# Designing a minibinder against an algal ferroxidase

A tryptophan on a β-strand is the landmark of this site on a ferroxidase from green algae (Chlorophyta). Around it lie a proline, a phenylalanine and several polar side chains. An 81-residue minibinder meets this surface with a loop and its third helix. All structures and binding effects here are computed, not measured, and may be mistaken.

Target sequence: MESVSEKMEAYVEENDVEGGDVEYSQGVLTVRLGPKGTFVVNKQTPNRQIWLSSPVSGPFRFDFASGRWVYHRDGRDLVRQLEEEVGGLVGAPLRLD

Starting binder: QSIKDILAEYGLINKDGEIVEPDPYDEKVILNWKMLVMLLKRLEKEEKDPDYKFRIRLLIMFFELNRKWFAKKAAELEAQQ

Modelled complex:
Amino acid sequence: MESVSEKMEAYVEENDVEGGDVEYSQGVLTVRLGPKGTFVVNKQTPNRQIWLSSPVSGPFRFDFASGRWVYHRDGRDLVRQLEEEVGGLVGAPLRLD
Amino acid sequence: QSIKDILAEYGLINKDGEIVEPDPYDEKVILNWKMLVMLLKRLEKEEKDPDYKFRIRLLIMFFELNRKWFAKKAAELEAQQ
Repeated sequence: MESVSEKMEAYVEENDVEGGDVEYSQGVLTVRLGPKGTFVVNKQTPNRQIWLSSPVSGPFRFDFASGRWVYHRDGRDLVRQLEEEVGGLVGAPLRLD
Repeated sequence: QSIKDILAEYGLINKDGEIVEPDPYDEKVILNWKMLVMLLKRLEKEEKDPDYKFRIRLLIMFFELNRKWFAKKAAELEAQQ
């Protein structure tokens, strides 16, 4: 998550995102994209889970499996979903790995 | 009958007594999300351990950030009944 936070902050700065702000505190990553919305990613779970609140797709709970954070219902990857949804809202490619 | 017992029945407290994030697509959670928030707020006021209180507040925040989503999903499930 710290690496994701750093890359997200650089991305928001490089693309001069209106109202853009990235905060990582106490295991909670908050990515504000101004009028485009706010993503919240909470890593501090006792069961090695991460939950996502997405302004695009709503809430998800991801489990840790084989070195990745995976949603059990359809197999989606947290990092890929963030790349797709944030990148789509901003209009520029985002890479987090 | 305690708040913790009720929350555990809905999967918000695990076997070790820890606050856990539910599956947001769990229909019992969706149908009862307002009650669960009310119970979480009561539990948070009663708890003295700051780390446990912080976990409760994060879960409350999860529901409140997604309140429109939960309200919509609950209405959809109720309409199927």

Each design makes substitutions in the best design so far, initially the starting binder, and is compared with it.

## 1. Position 62

What does Phe62→Tyr do in the binder's third helix?

Predicted binding is weaker. Phe62 rests against the target's Trp51 and Pro59, whereas the variant cannot be placed with confidence. The added hydroxyl may not fit there, though no reliable structure confirms this. Phe62 stays.

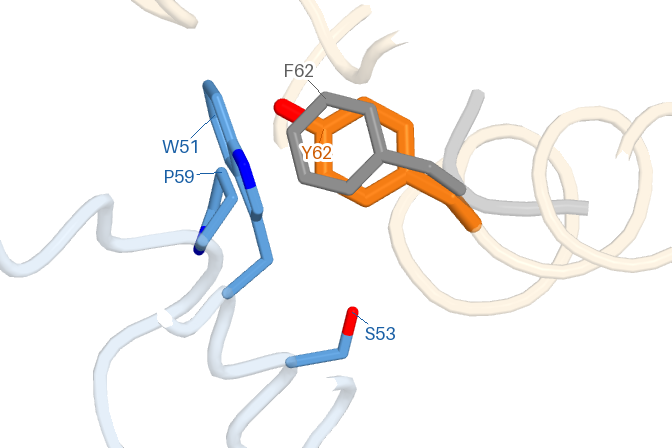
Phe62→Tyr near the target's Trp51, Ser53 and Pro59, with the old side chain gray, the new one orange and target residues blue. Only one of the repeated predictions is pictured each time, with dashes for its possible hydrogen bonds; the text counts only contacts that most of the models share.

## 2. Positions 18 and 25

How does the binder's loop take Glu18→Ala/Tyr25→Gly?

The pair is predicted to be tolerated, with no clear gain, and is not kept. Glu18 lies against the target's Pro46, and Tyr25 against its Tyr71 and Arg73. Ala18 makes no lasting contact and Gly25 only grazes Arg73, which suggests that neither original side chain contributes much overall.

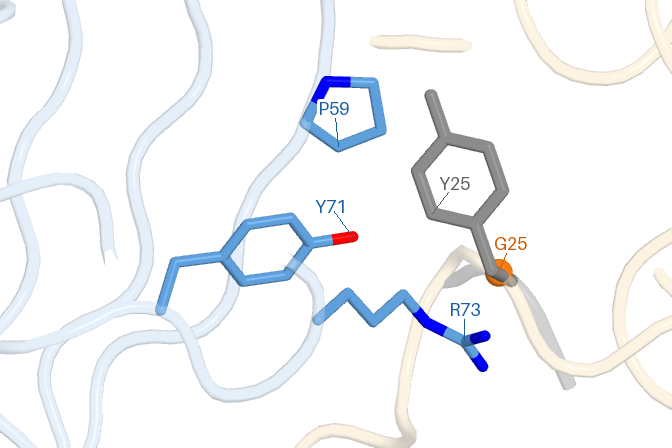
Tyr25→Gly beside the target's Pro59, Tyr71 and Arg73.

## 3. Position 24

What follows from Pro24→Gln in the same loop?

The substitution is predicted to be severely damaging. Pro24 nestles against the target's Pro59 and Phe60; with glutamine, no dependable binding arrangement emerges. Proline restricts the backbone and offers a compact nonpolar ring, and a flexible polar side chain probably replaces neither property. Pro24 remains.

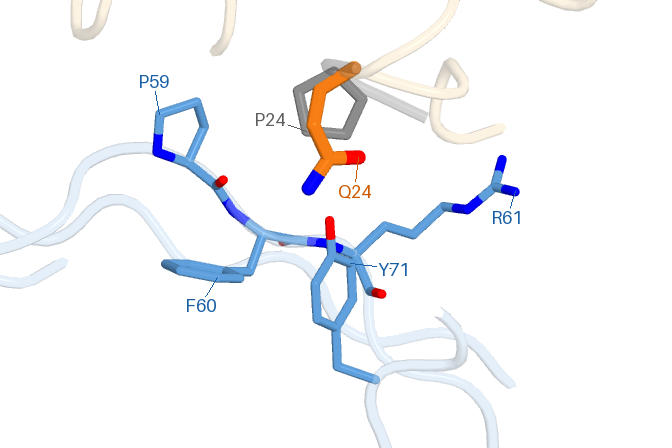
Pro24→Gln, with the variant overlaid on the earlier design's pose, near the target's Pro59, Phe60, Arg61 and Tyr71.

## 4. Position 55

How does Arg55→Tyr fare in the third helix?

It is inferior by the score and is dropped. Arg55 skims the target's Gln44, Thr45 and Pro46, while tyrosine skims only Gln44. The binder's Glu21 also loses its hydrogen bond to the target's Trp51, so the cost may be indirect.

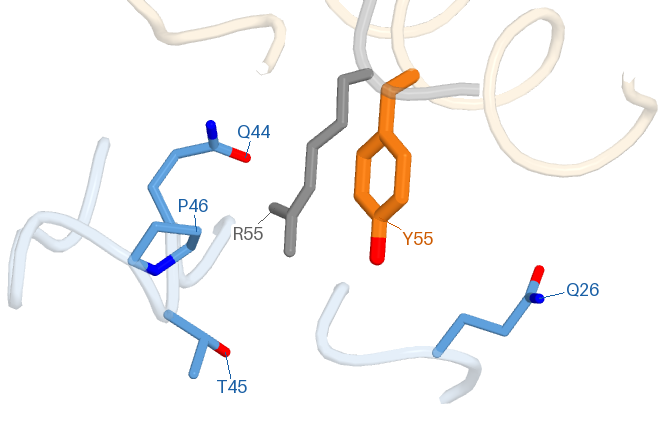
Arg55→Tyr near the target's Gln26, Gln44, Thr45 and Pro46.

## 5. Position 21

What is the effect of Glu21→Met in the loop?

Predicted binding is stronger, and this becomes the best design so far. Glu21 touches the target's Trp51 and hydrogen-bonds to it and to Asn42. Methionine gives up those bonds but lies against both Trp51 and Arg61, keeping the backbone hydrogen bond to Arg61. The binder's Arg55 also replaces its Glu18 against the target's Pro46.

Burying a carboxylate means stripping away its water, a cost that hydrogen bonds do not always repay. A flexible nonpolar chain plausibly suits this spot better.

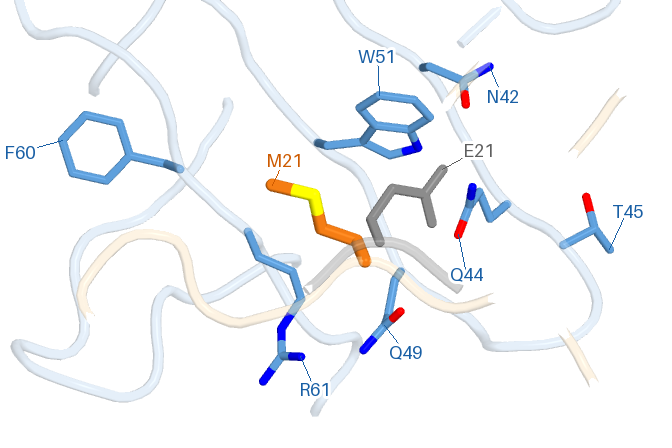
Glu21→Met among the target's Asn42, Gln44, Gln49, Trp51 and Arg61.

## 6. Position 26

Does Asp26→Glu, further along the loop, alter the prediction?

The result is essentially level. Both acids only brush the target's Arg73, so the extra methylene appears to bring no useful reach. Asp26 is retained.

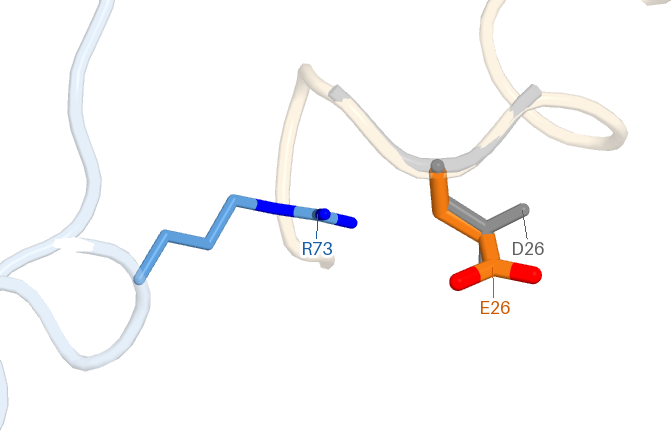
Asp26→Glu beside the target's Arg73.

## 7. Position 19

What comes of Ile19→Met in the loop?

Predicted binding hardly changes. Isoleucine sits at the fringe of the target's Gln44 and Asn47, and methionine at the fringe of Gln44 alone. A new contact between the binder's Met61 and the target's Trp51 brings no evident benefit, and Ile19 stays.

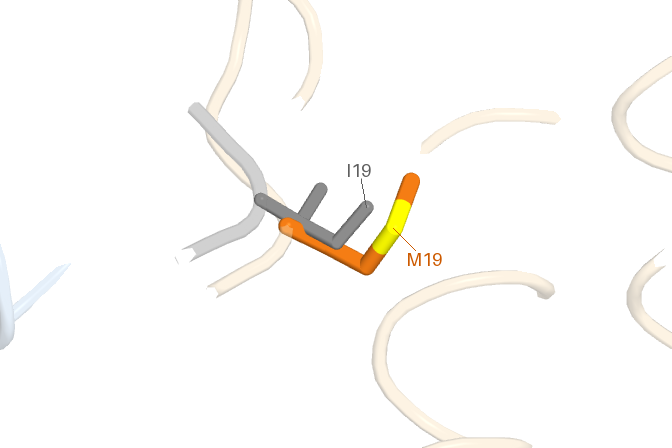
Ile19→Met, with no target residue near enough to be drawn.

## 8. Position 54

How does the third helix respond to Phe54→Met?

The substitution is computed to be neutral and is not adopted. Phe54 leans on the target's Gln26, while methionine finds no consistent partner. That contact therefore seems dispensable.

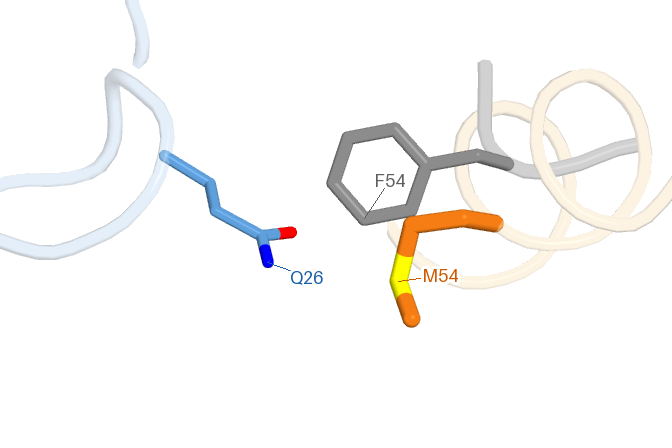
Phe54→Met beside the target's Gln26.

## 9. Positions 23 and 69

What happens with Asp23→Thr/Trp69→Asn, one in the loop and one in the third helix?

This design is far less likely to bind, by the model, and is discarded. Asp23 forms a salt bridge with the target's Arg73 and both touches and hydrogen-bonds to His72. Trp69 covers the target's Pro59. The variant lacks a credible pose, and since a charge and a large ring vanish together, neither substitution can be singled out.

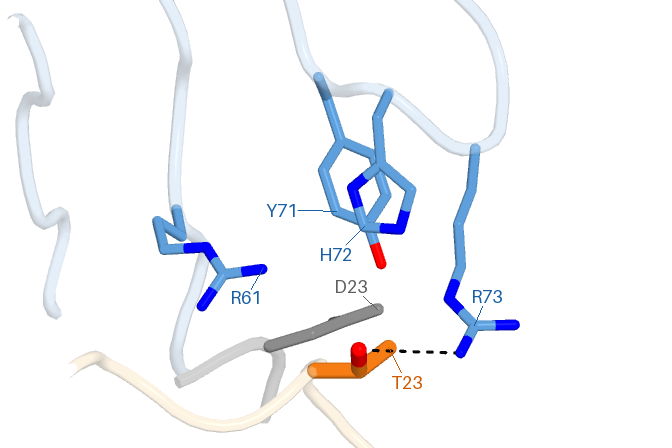
Asp23→Thr near the target's Arg61, Tyr71, His72 and Arg73.

## 10. Position 23

What about Asp23→Asn on its own?

It is computed to be unfavorable. Asparagine has nearly the shape of aspartate but no charge. It loses the links to the target's His72 and Arg73 and only grazes Arg61, while the binder's Arg55 leaves the target's Pro46. The negative charge appears to matter, and Asp23 is kept.

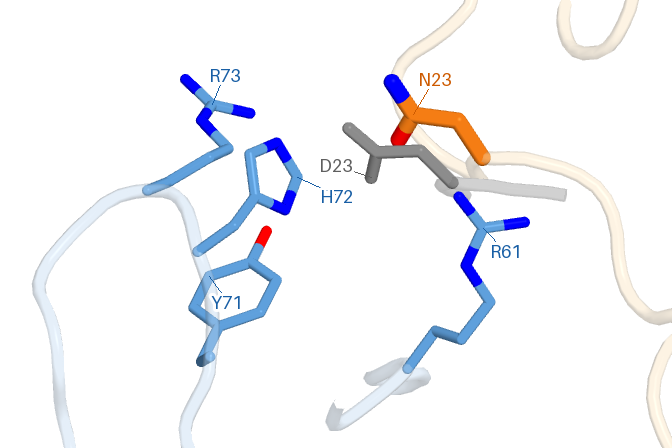
Asp23→Asn near the target's Arg61, Tyr71, His72 and Arg73.

## 11. Positions 61 and 62

How do the helical neighbors Met61→Phe/Phe62→Leu perform together?

They are predicted to be tolerated, without improvement, and are set aside. Residue 61 stays at the margin of the target's Val40. Leu62 keeps contact with Trp51 but not Pro59, and the binder's Met21 gains a backbone hydrogen bond to the target's Gln49. In this combination, at least, position 62 needs no aromatic ring.

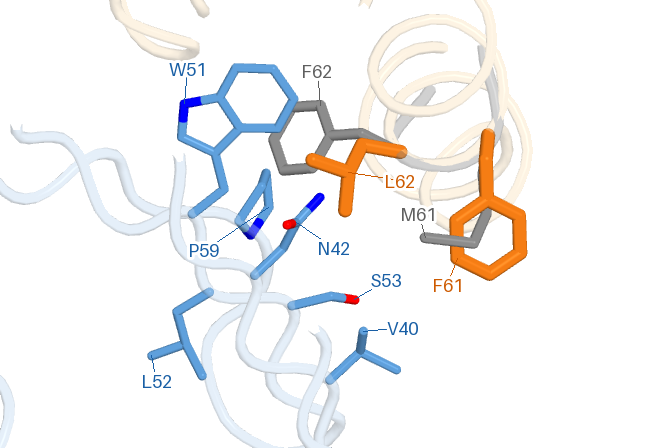
Met61→Phe/Phe62→Leu near the target's Val40, Asn42, Trp51 and Pro59.

## 12. Positions 27 and 62

What results from Glu27→Pro/Phe62→Asn, in the second and third helices?

The pair is predicted to be advantageous, and both substitutions enter the best design so far. Asn62 gives up the target's Pro59 but stays against Trp51 and adds a hydrogen bond to Asn42. Elsewhere, the binder's Met21 reaches the target's Asn42 and Gln44, Glu18 returns to Pro46, and Asp23 loses its hydrogen bond to His72.

A small amide may suit the polar neighbor of Trp51. Residue 27 has no stable target contact in either form, but proline could influence the binder's shape, so the credit cannot be divided.

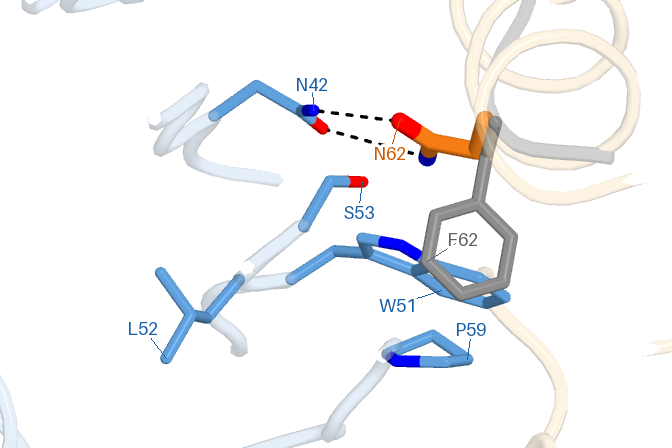
Phe62→Asn near the target's Asn42, Trp51, Ser53 and Pro59.

## 13. Position 23

In this background, what does Asp23→Ala do?

Predicted binding is much weaker, so Asp23 stays. The salt bridge to the target's Arg73 disappears, alanine merely brushes Arg61, and the binder shifts. Its Met21, Pro24 and Tyr25 find new contacts, but Asn14 and Val20 leave the target's Asn47, and Glu18 leaves Pro46. Together with design 10, this suggests that the charge pair holds the loop in register.

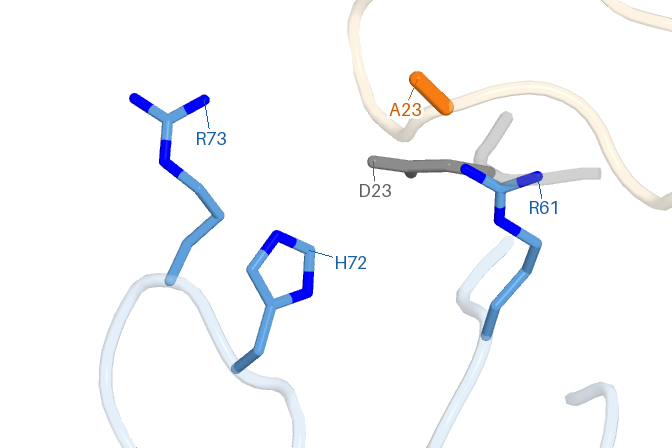
Asp23→Ala near the target's Arg61, His72 and Arg73.

## 14. Position 25

Where does Tyr25→Arg in the loop lead?

It is far superior by the score and becomes the best design so far. Tyr25 lies against the target's Tyr71 and Arg73. Arginine keeps Tyr71, adds Phe60, and hydrogen-bonds to the backbone of Ser57 and Pro59. The binder's Ile19 and Met21 gain backbone hydrogen bonds to the target's Asn47 and Gln49, respectively, while Asn14, Glu18 and Phe54 lose contacts.

Arginine can lie along aromatic rings while its tip donates hydrogen bonds to backbone carbonyls. This may explain a gain at a position where removing tyrosine, in design 2, made little difference.

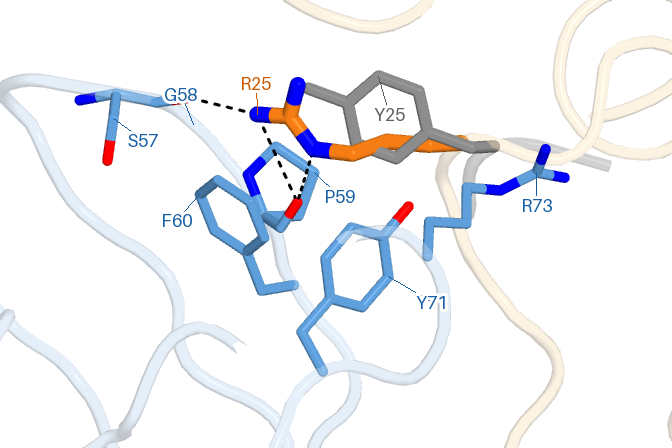
Tyr25→Arg among the target's Ser57, Pro59, Phe60, Tyr71 and Arg73.

## 15. Positions 20 and 62

What do glutamines in the loop and third helix, Val20→Gln/Asn62→Gln, bring?

The design is less likely to bind, by the model, and is not kept. Val20 sits against the target's Asn47, which Gln20 only skims. Gln62 still touches Asn42 and Trp51, but trades the hydrogen bond to Asn42 for bonds to Ser53 and the Trp51 backbone. The binder's Asp23 loses a hydrogen bond to the target's Tyr71, while Asn14, Phe54 and Leu58 gain contacts. Added contacts need not improve a prediction, and either substitution could be responsible.

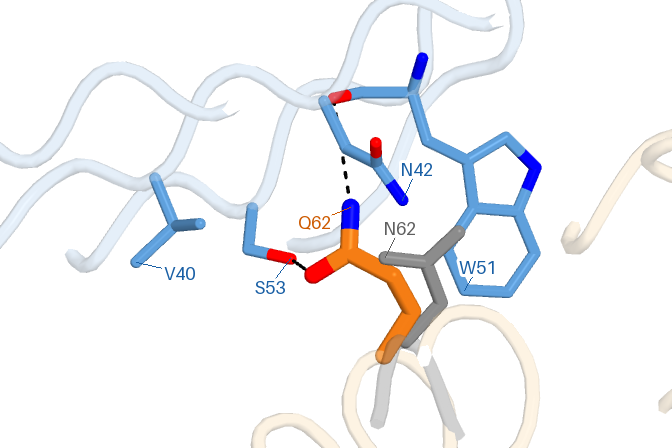
Asn62→Gln near the target's Val40, Asn42, Trp51 and Ser53.

## 16. Position 24

How does the loop handle Pro24→Thr?

The substitution is computed to be unfavorable, and proline stays. Pro24 now fits against the target's Trp51, Pro59, Phe60 and Arg61. Threonine keeps Trp51 and Pro59 and hydrogen-bonds to the Pro59 backbone, but loses Phe60 and Arg61. The binder's Arg25 gains contact with the target's Arg73, while Met21 leaves Asn42 and Asp23 leaves Tyr71. As with glutamine, losing the rigid ring probably unsettles the loop.

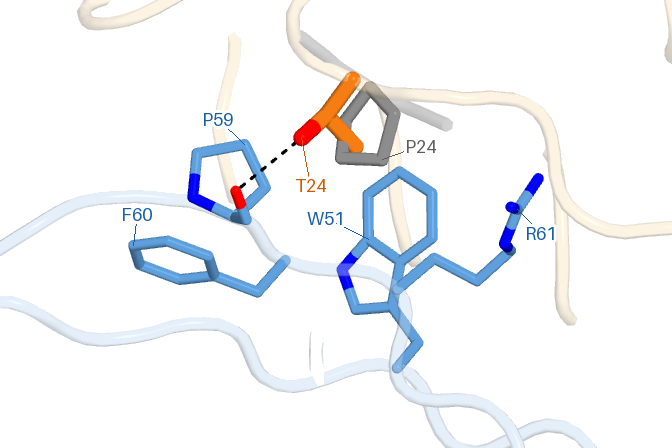
Pro24→Thr near the target's Trp51, Pro59, Phe60 and Arg61.

## What the target wants

The best design overall is design 14, which carries Glu21→Met/Tyr25→Arg/Glu27→Pro/Phe62→Asn. Its predicted binding is much stronger than that of the starting binder, and its interface is modelled with confidence.

Final binder: QSIKDILAEYGLINKDGEIVMPDPRDPKVILNWKMLVMLLKRLEKEEKDPDYKFRIRLLIMNFELNRKWFAKKAAELEAQQ

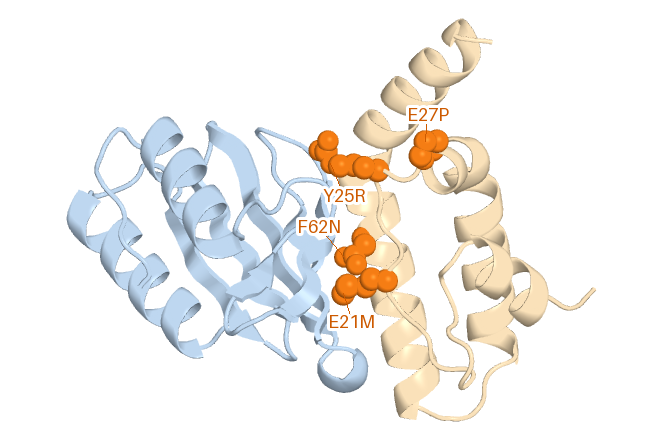
The final complex, with the target pale blue, the binder pale orange and the side chains that differ from the start as orange spheres.

The predictions favor a binder loop with flexible, nonpolar methionine at 21 against the target's Trp51, and negatively charged aspartate at 23 paired with Arg73. They also favor rigid proline at 24 against Pro59 and Phe60, and arginine at 25 reaching the backbone of Ser57 and Pro59.

In the third helix, asparagine at 62 fits beside the target's Asn42 and Trp51, though its advantage is seen only together with Pro27. The binder's Leu65, Asn66, Trp69 and Phe70 extend the interface over the target's Val40, Trp51, Ser53 and Pro59, but their individual importance is untested.

The substitutions tried at binder positions 18, 19, 26, 54 and 61 make little predicted difference. The predictions argue against tyrosine at 55 or 62, paired glutamines at 20 and 62, and above all against removing the charge at 23 or the proline at 24.